Engineer: The target is a SHOCT domain-containing protein from Methanobrevibacter.

Target sequence: MGKLSKLGFLINPNGNMPKGDIKSKNIEFDFLGLLIETKDGEENTFNGAIKLDEGSIYVEKRSRLNGKVKDSFDIDYDDINQDDIQRIADNRIQFNLADKNLLLKTLDDDMLNNFEYKLINKLTTGSFEIEEKSQLKEVILNIPEEIRKYHDLYKDGIITEEEFENKKKELLNS

Starting minibinder: MNFSPEAAYFMLIEMDGMEFTEENFRKELREVAEVEGVKDLEANDRGAKAFYERAKRLRERLQ

This is the structural model for those sequences.
Amino acid sequence: MGKLSKLGFLINPNGNMPKGDIKSKNIEFDFLGLLIETKDGEENTFNGAIKLDEGSIYVEKRSRLNGKVKDSFDIDYDDINQDDIQRIADNRIQFNLADKNLLLKTLDDDMLNNFEYKLINKLTTGSFEIEEKSQLKEVILNIPEEIRKYHDLYKDGIITEEEFENKKKELLNS
Amino acid sequence: MNFSPEAAYFMLIEMDGMEFTEENFRKELREVAEVEGVKDLEANDRGAKAFYERAKRLRERLQ
């Protein structure tokens, strides 16, 4: 599981209000933030989601308002070096690829730190693996506690009453 | 206008380095909406204000 569980919960706690069968993919990504692509002298900004898969980096370029995927691609770990990745600020990482540059911008320094750490490990691992901790197993599904989290988001004005009631129903019926 | 649940987070990133005010938020939202082809922004004035308020509260939780 990626390190977006808390951030993903705060920004899209119930996978939204879309019709039911779809869970939020943001909780399972390793990076969520603005993706600024510069290619052939043209700069375009997307809502970006990046997952560090076993053999490649999976990137989604999403619409800035409705979140629909406009494009997606993979970057093979064999096609990128550590020197192509530069942390240029606490909340910014740049990828210097052969045909384009990607600038990643976020508000969550901790998520970005973990993303960078995982990425560098993927790039340097022949046989070295930093074992994913039992952090994935520490995610305990606790229905009453989950309902309380969503209720707090509703009280804080981050989600609507309808969004909260729908998620509550979903949690109670599973 | 319907925007994705995470749109507030992305607008906050867009505004990093800017003074966070409703005026600046609406200006940035208008620019993003123009790029996305959303044409009826003025008809969504109350929606834009609600979106700003949602972003403001999320910003407070992230600080």

Analyst: All structures and outcomes here are computed predictions, untested by experiment.

Engineer: What does L58G do to the binder?

Analyst: Predicted affinity is lower than the start's. Leu58 in helix 3 rests against target Ile11, whereas glycine only grazes target Phe9 and Leu10. Losing that hydrophobic packing probably explains the drop.

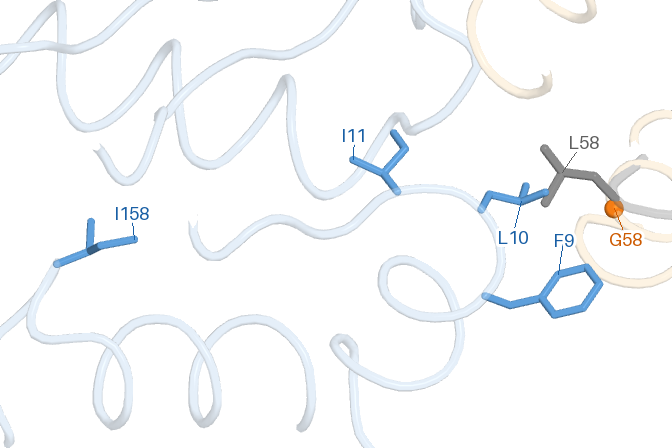
L58G near target Phe9, Leu10 and Ile11, with the old side chain gray, the new orange and target residues blue. Here and below, any dashes link polar atoms that lie close in one sampled model; the text counts only contacts that most of the models share.

Engineer: And L12Y, in helix 1?

Analyst: Predicted affinity is much lower. Leu12 sits against target Leu107, but the tyrosine mutant has no reliable docked position. The site may need leucine's particular shape.

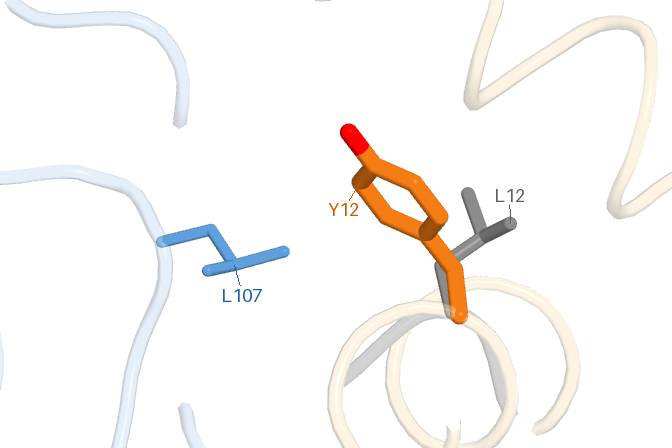
L12Y beside target Leu107.

Engineer: What about V35E, in helix 2?

Analyst: It gives higher predicted affinity and becomes the running best. Val35 has no stable target contact, while glutamate forms a salt bridge with target Arg64. The charge pairing may help, though neighboring contacts also shift.

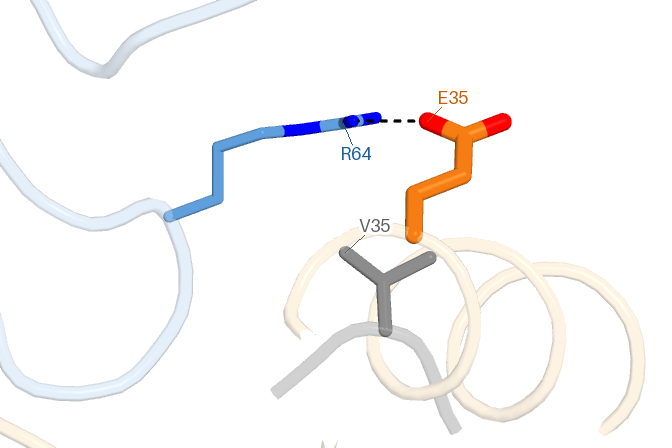
V35E beside target Arg64.

Engineer: How does adding A33Y/E36D in that helix fare?

Analyst: Predicted affinity falls far lower. Binder Ala33 brushes target Leu65, and binder Glu36 engages target Ser63, Arg64, Leu65 and Lys70. The mutant cannot be placed confidently, and neither substitution can be singled out.

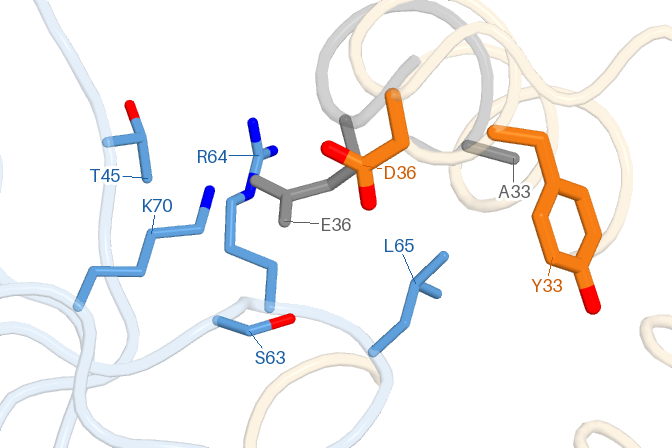
A33Y/E36D overlaid on the earlier pose, near target Ser63, Arg64, Leu65 and Lys70.

Engineer: What happens with E14R/E35R?

Analyst: Predicted affinity is about the same, so the running best stays. Both salt bridges to target Arg64 disappear. Binder Arg14 lies near that like charge but hydrogen-bonds to target Asn47, and binder Glu6 pairs with target Arg62. These gains may compensate, so the original bridges appear replaceable.

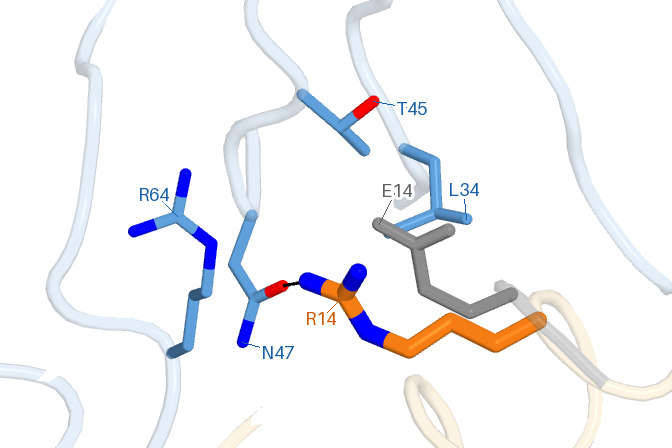
E14R among target Leu34, Thr45, Asn47 and Arg64.

Engineer: And A7L/F10L/E36R?

Analyst: Much lower predicted affinity, with no dependable pose. In the running best, Ala7 skims target Leu65, Phe10 covers target Leu32, Gly33 and Asn47, and Glu36 pairs with target Lys70. Arginine could repel that lysine, but the two helix 1 substitutions may also contribute.

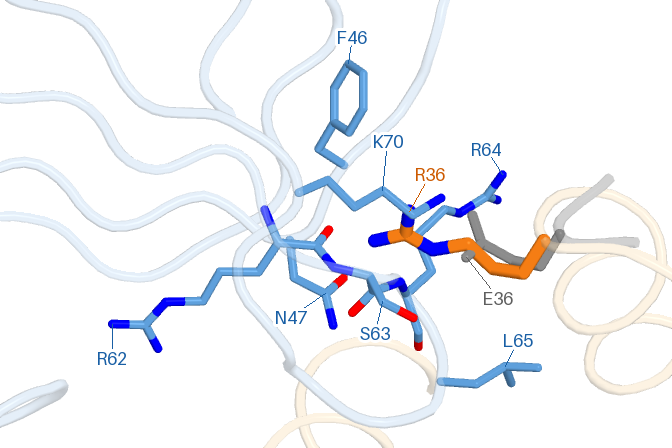
E36R overlaid on the earlier pose, near target Arg62, Arg64 and Lys70.

Engineer: What does E36D do alone?

Analyst: Predicted affinity is lower. Aspartate keeps the bonds to target Ser63 and Lys70, but trades packing against target Leu65 for a hydrogen bond to its backbone. The shorter side chain may fit less snugly in this setting.

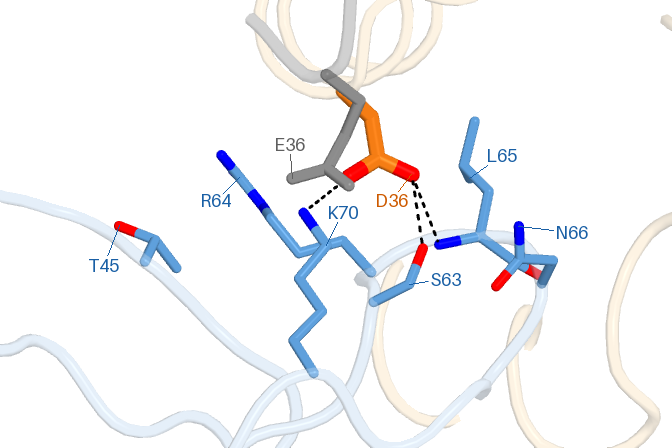
E36D near target Ser63, Arg64, Leu65 and Lys70.

Engineer: How about F10Q?

Analyst: This mutant has lower predicted affinity. Glutamine still meets target Gly33 and Asn47 and adds Leu34, but both it and binder Tyr9 lose target Leu32. Binder Leu12 also leaves target Leu107. The cost may lie in this wider loosening of helix 1.

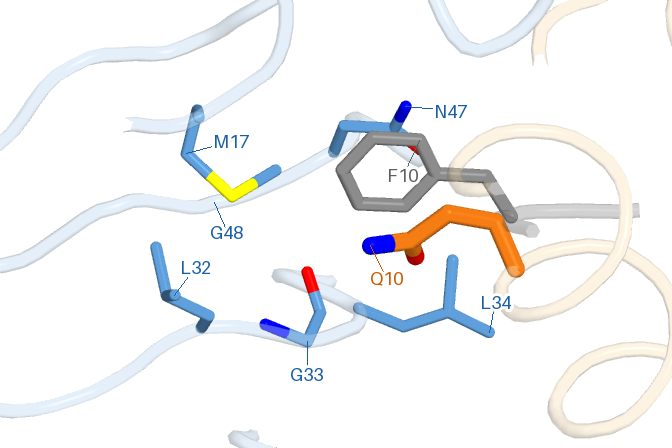
F10Q beside target Leu32, Gly33, Leu34 and Asn47.

Engineer: And E6Q, earlier in that helix?

Analyst: Predicted affinity hardly moves, and the substitution is not kept. Glu6 only grazes target Ile11, while glutamine rests on target Leu32. With other contacts both gained and lost, the negative charge seems dispensable here.

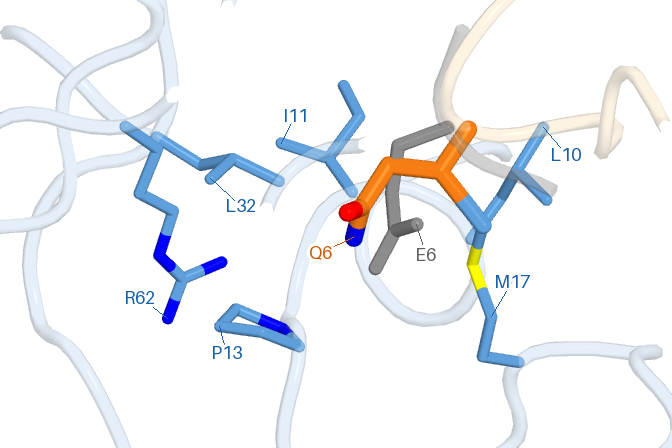
E6Q near target Ile11, Leu32 and Arg62, with the old binder overlaid on the new pose.

Engineer: What comes of L12F/E35R/L58F?

Analyst: Predicted affinity is far lower. The binder's leucines contact target Leu107, Leu10 and Ile11, and its Glu35 pairs with target Arg64. The mutant's placement is uncertain. Its rings may fit poorly, but their effect cannot be separated from the charge reversal.

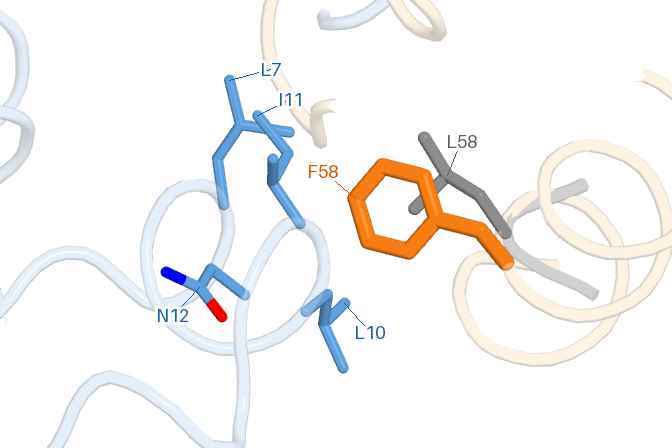
L58F overlaid on the earlier pose, near target Leu7, Leu10 and Ile11.

Engineer: And L12V/D16Y?

Analyst: Again predicted affinity is much lower, without a trustworthy pose. Valine shortens the side chain facing target Leu107, and tyrosine replaces a loop aspartate that hydrogen-bonds to target Asn91. Either could be responsible.

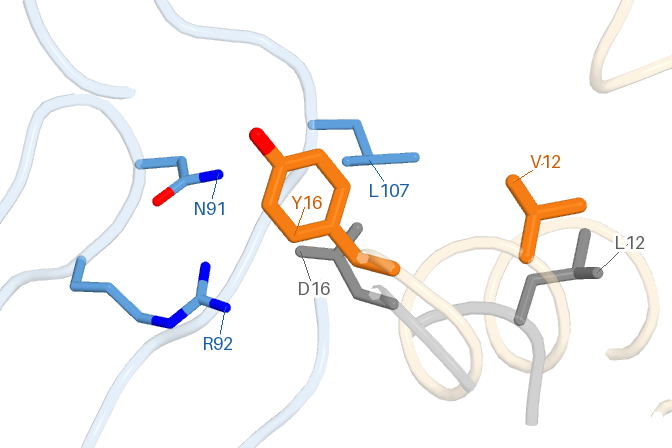
L12V/D16Y near target Asn91, Arg92 and Leu107.

Engineer: What about D16E/E31R?

Analyst: Predicted affinity is higher, and both join V35E in the running best. Binder Glu16 keeps the bond to target Asn91 and adds salt bridges to target Arg92 and Lys105, plausibly through its longer reach. Binder position 31, previously without a steady contact, now puts a positive charge near target Arg64. Glu16 looks the likelier contributor, but no mutant isolates it.

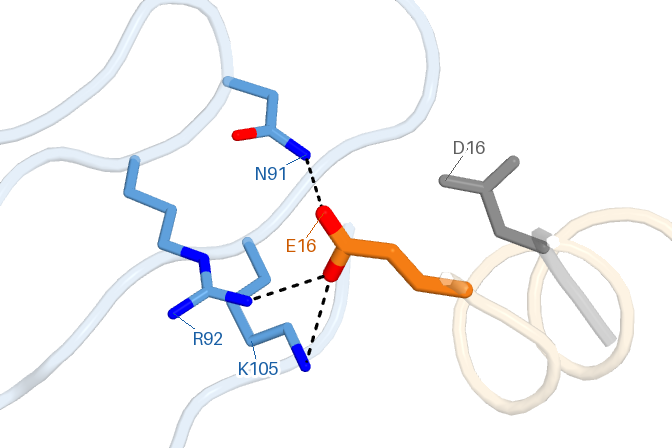
D16E beside target Asn91, Arg92 and Lys105.

Engineer: How does F10L/I13K/E35V compare?

Analyst: Its predicted affinity is far lower, and no reliable complex emerges. Binder Ile13 nestles among target Gly33, Leu34, Lys105, Thr106 and Leu107, where burying a lysine would probably be costly. The binder also loses its Phe10 ring and an acid facing target Arg64, so the cause is unresolved.

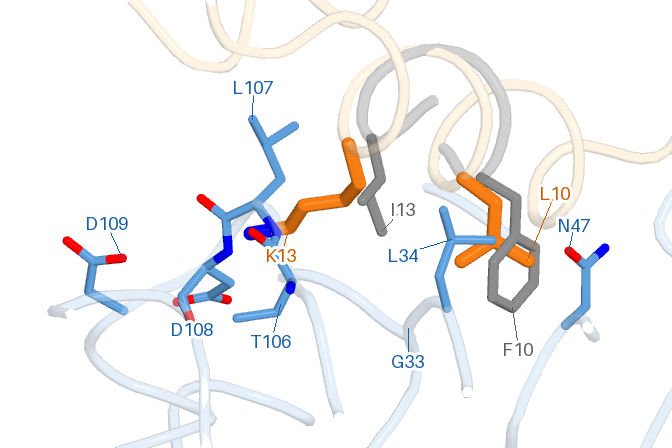
F10L/I13K overlaid on the earlier pose, near target Gly33, Leu34, Asn47 and Leu107.

Engineer: And E16H/A33P?

Analyst: Predicted affinity drops much lower, with docking uncertain. Histidine removes the negative charge facing target Arg92 and Lys105, while proline could distort helix 2 near target Leu65. Both are plausible causes.

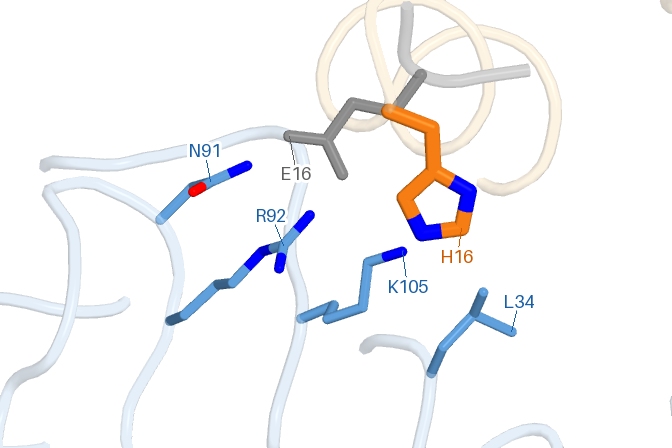
E16H overlaid on the earlier pose, near target Asn91, Arg92 and Lys105.

Engineer: What does F10G/E36D/N44L give?

Analyst: Higher predicted affinity, so all three enter the running best. Binder Gly10 only brushes target Leu34 and Asn47, Asp36 pairs with target Arg64 instead of Lys70, and position 44 in helix 3 has no stable target contact before or after. Elsewhere, binder Ser4 gains a hydrogen bond to the backbone of target Gly67, and binder Pro5 meets target Ile159. Removing the ring may let the binder settle differently, but no substitution earns the credit individually. E36D alone lowers predicted affinity in an earlier design, so context seems to matter.

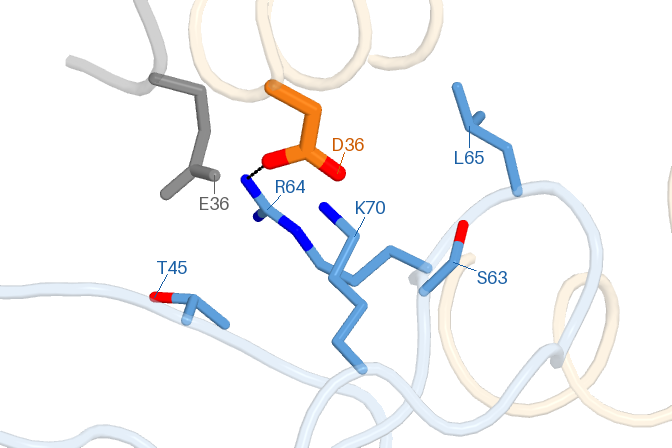
E36D among target Ser63, Arg64, Leu65 and Lys70.

Engineer: How about A7E/E16H/R61M?

Analyst: Predicted affinity is lower. Binder Glu7 keeps alanine's contact with target Leu65 and bonds to the backbone of target Gly67, but binder Ser4 loses its hold on that loop. His16 exchanges target Asn91 and Arg92 for Leu107. Met61 in helix 3 moves to target Lys6 and Phe9, giving up the salt bridge to Asp156. The lost polar links may outweigh the new contacts.

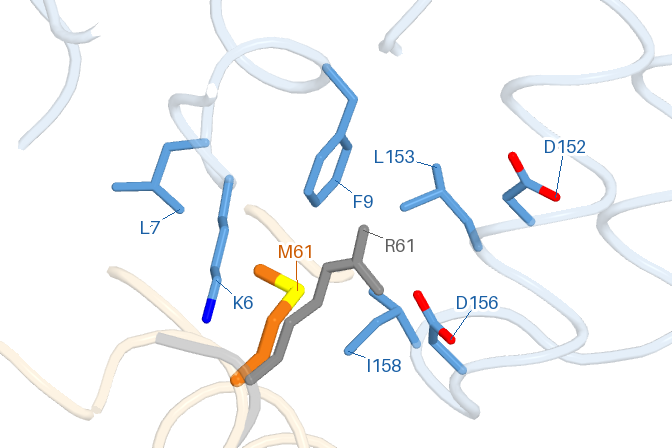
R61M near target Lys6, Phe9, Leu153, Asp156 and Ile158.

Engineer: And E14D?

Analyst: Predicted affinity is essentially unchanged, and Glu14 stays. Aspartate preserves the salt bridge to target Arg64 but no longer lies against target Leu34, suggesting that this packing is minor or offset elsewhere.

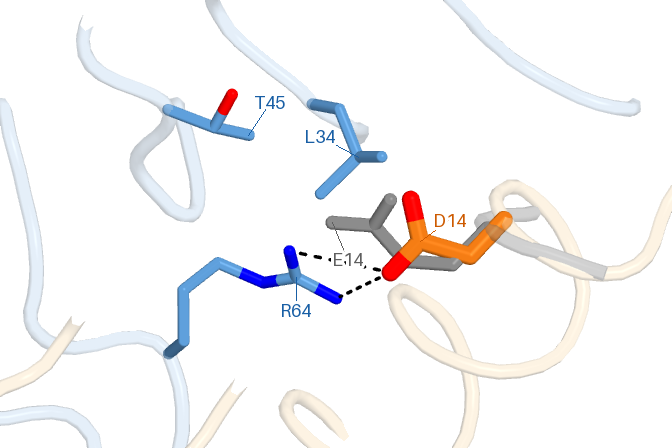
E14D beside target Leu34, Thr45 and Arg64.

Engineer: What happens with P5F/L12M/E14W, all in helix 1?

Analyst: Predicted affinity is much lower. Binder Pro5 rests on target Ile159 and Glu163, while phenylalanine spreads over target Leu10, Ile11, Met17 and Ile158. Met12 still meets target Leu107. Trp14 lies against target Arg64, which loses its salt bridges to binder positions 14 and 36. Bulk may disturb the fit, but the contacts do not clearly explain so large a drop.

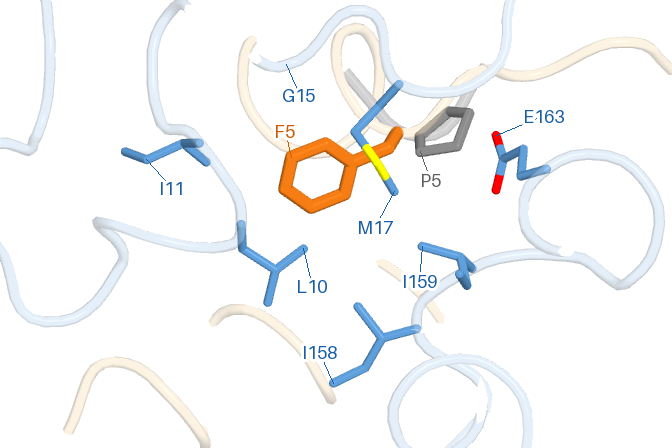
P5F among target Leu10, Ile11, Met17, Ile158, Ile159 and Glu163.

Engineer: And R57K, in helix 3?

Analyst: Predicted affinity holds about level, so Arg57 stays. Both long, positive side chains lean on target Gly157 and appear interchangeable.

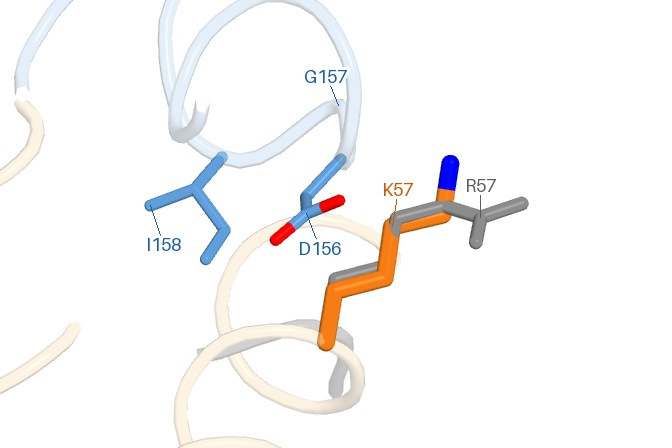
R57K beside target Asp156, Gly157 and Ile158.

Engineer: Which design ranks highest overall?

Analyst: The one carrying F10G/D16E/E31R/V35E/E36D/N44L, whose predicted affinity is much higher than the start's.

Its sequence: MNFSPEAAYGMLIEMEGMEFTEENFRKELRRVAEEDGVKDLEALDRGAKAFYERAKRLRERLQ

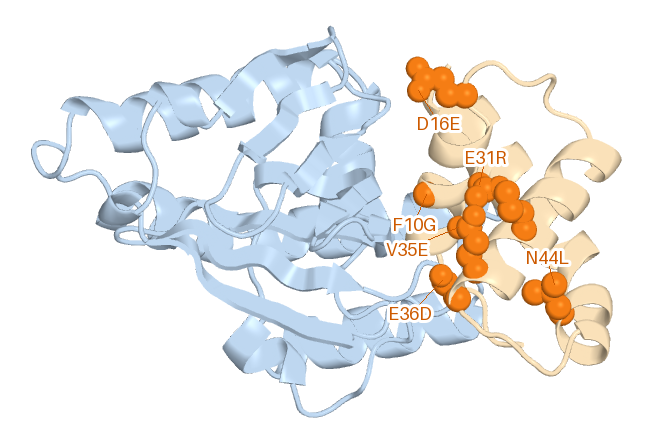
The final complex, with the target pale blue, the binder pale orange and side chains that differ from the start as orange spheres.

Engineer: What does this target want from a binder?

Analyst: The predictions favor a hydrophobic face on helix 1, with Tyr9, Leu12 and Ile13 gathered around target Leu107 and Ile13 also reaching target Leu34. Binder Ser4 holds the backbone of target Leu65 and Gly67. In helix 3, Leu58 supplies nonpolar packing, while Arg54 and Arg61 pair with target Glu163 and Asp156.

They also favor acids at binder position 16, facing target Arg92, and at 14, 35 and 36, around target Arg64, although the bridges from 14 and 35 can be compensated. Glycine at 10 and aspartate at 36 are favored only as a package with Leu44.

They argue against replacing binder Leu12 or stripping the side chain from Leu58. Lysine at 13, histidine or tyrosine at 16, proline at 33 and arginine at 36 also look risky, though that evidence comes only from combined substitutions.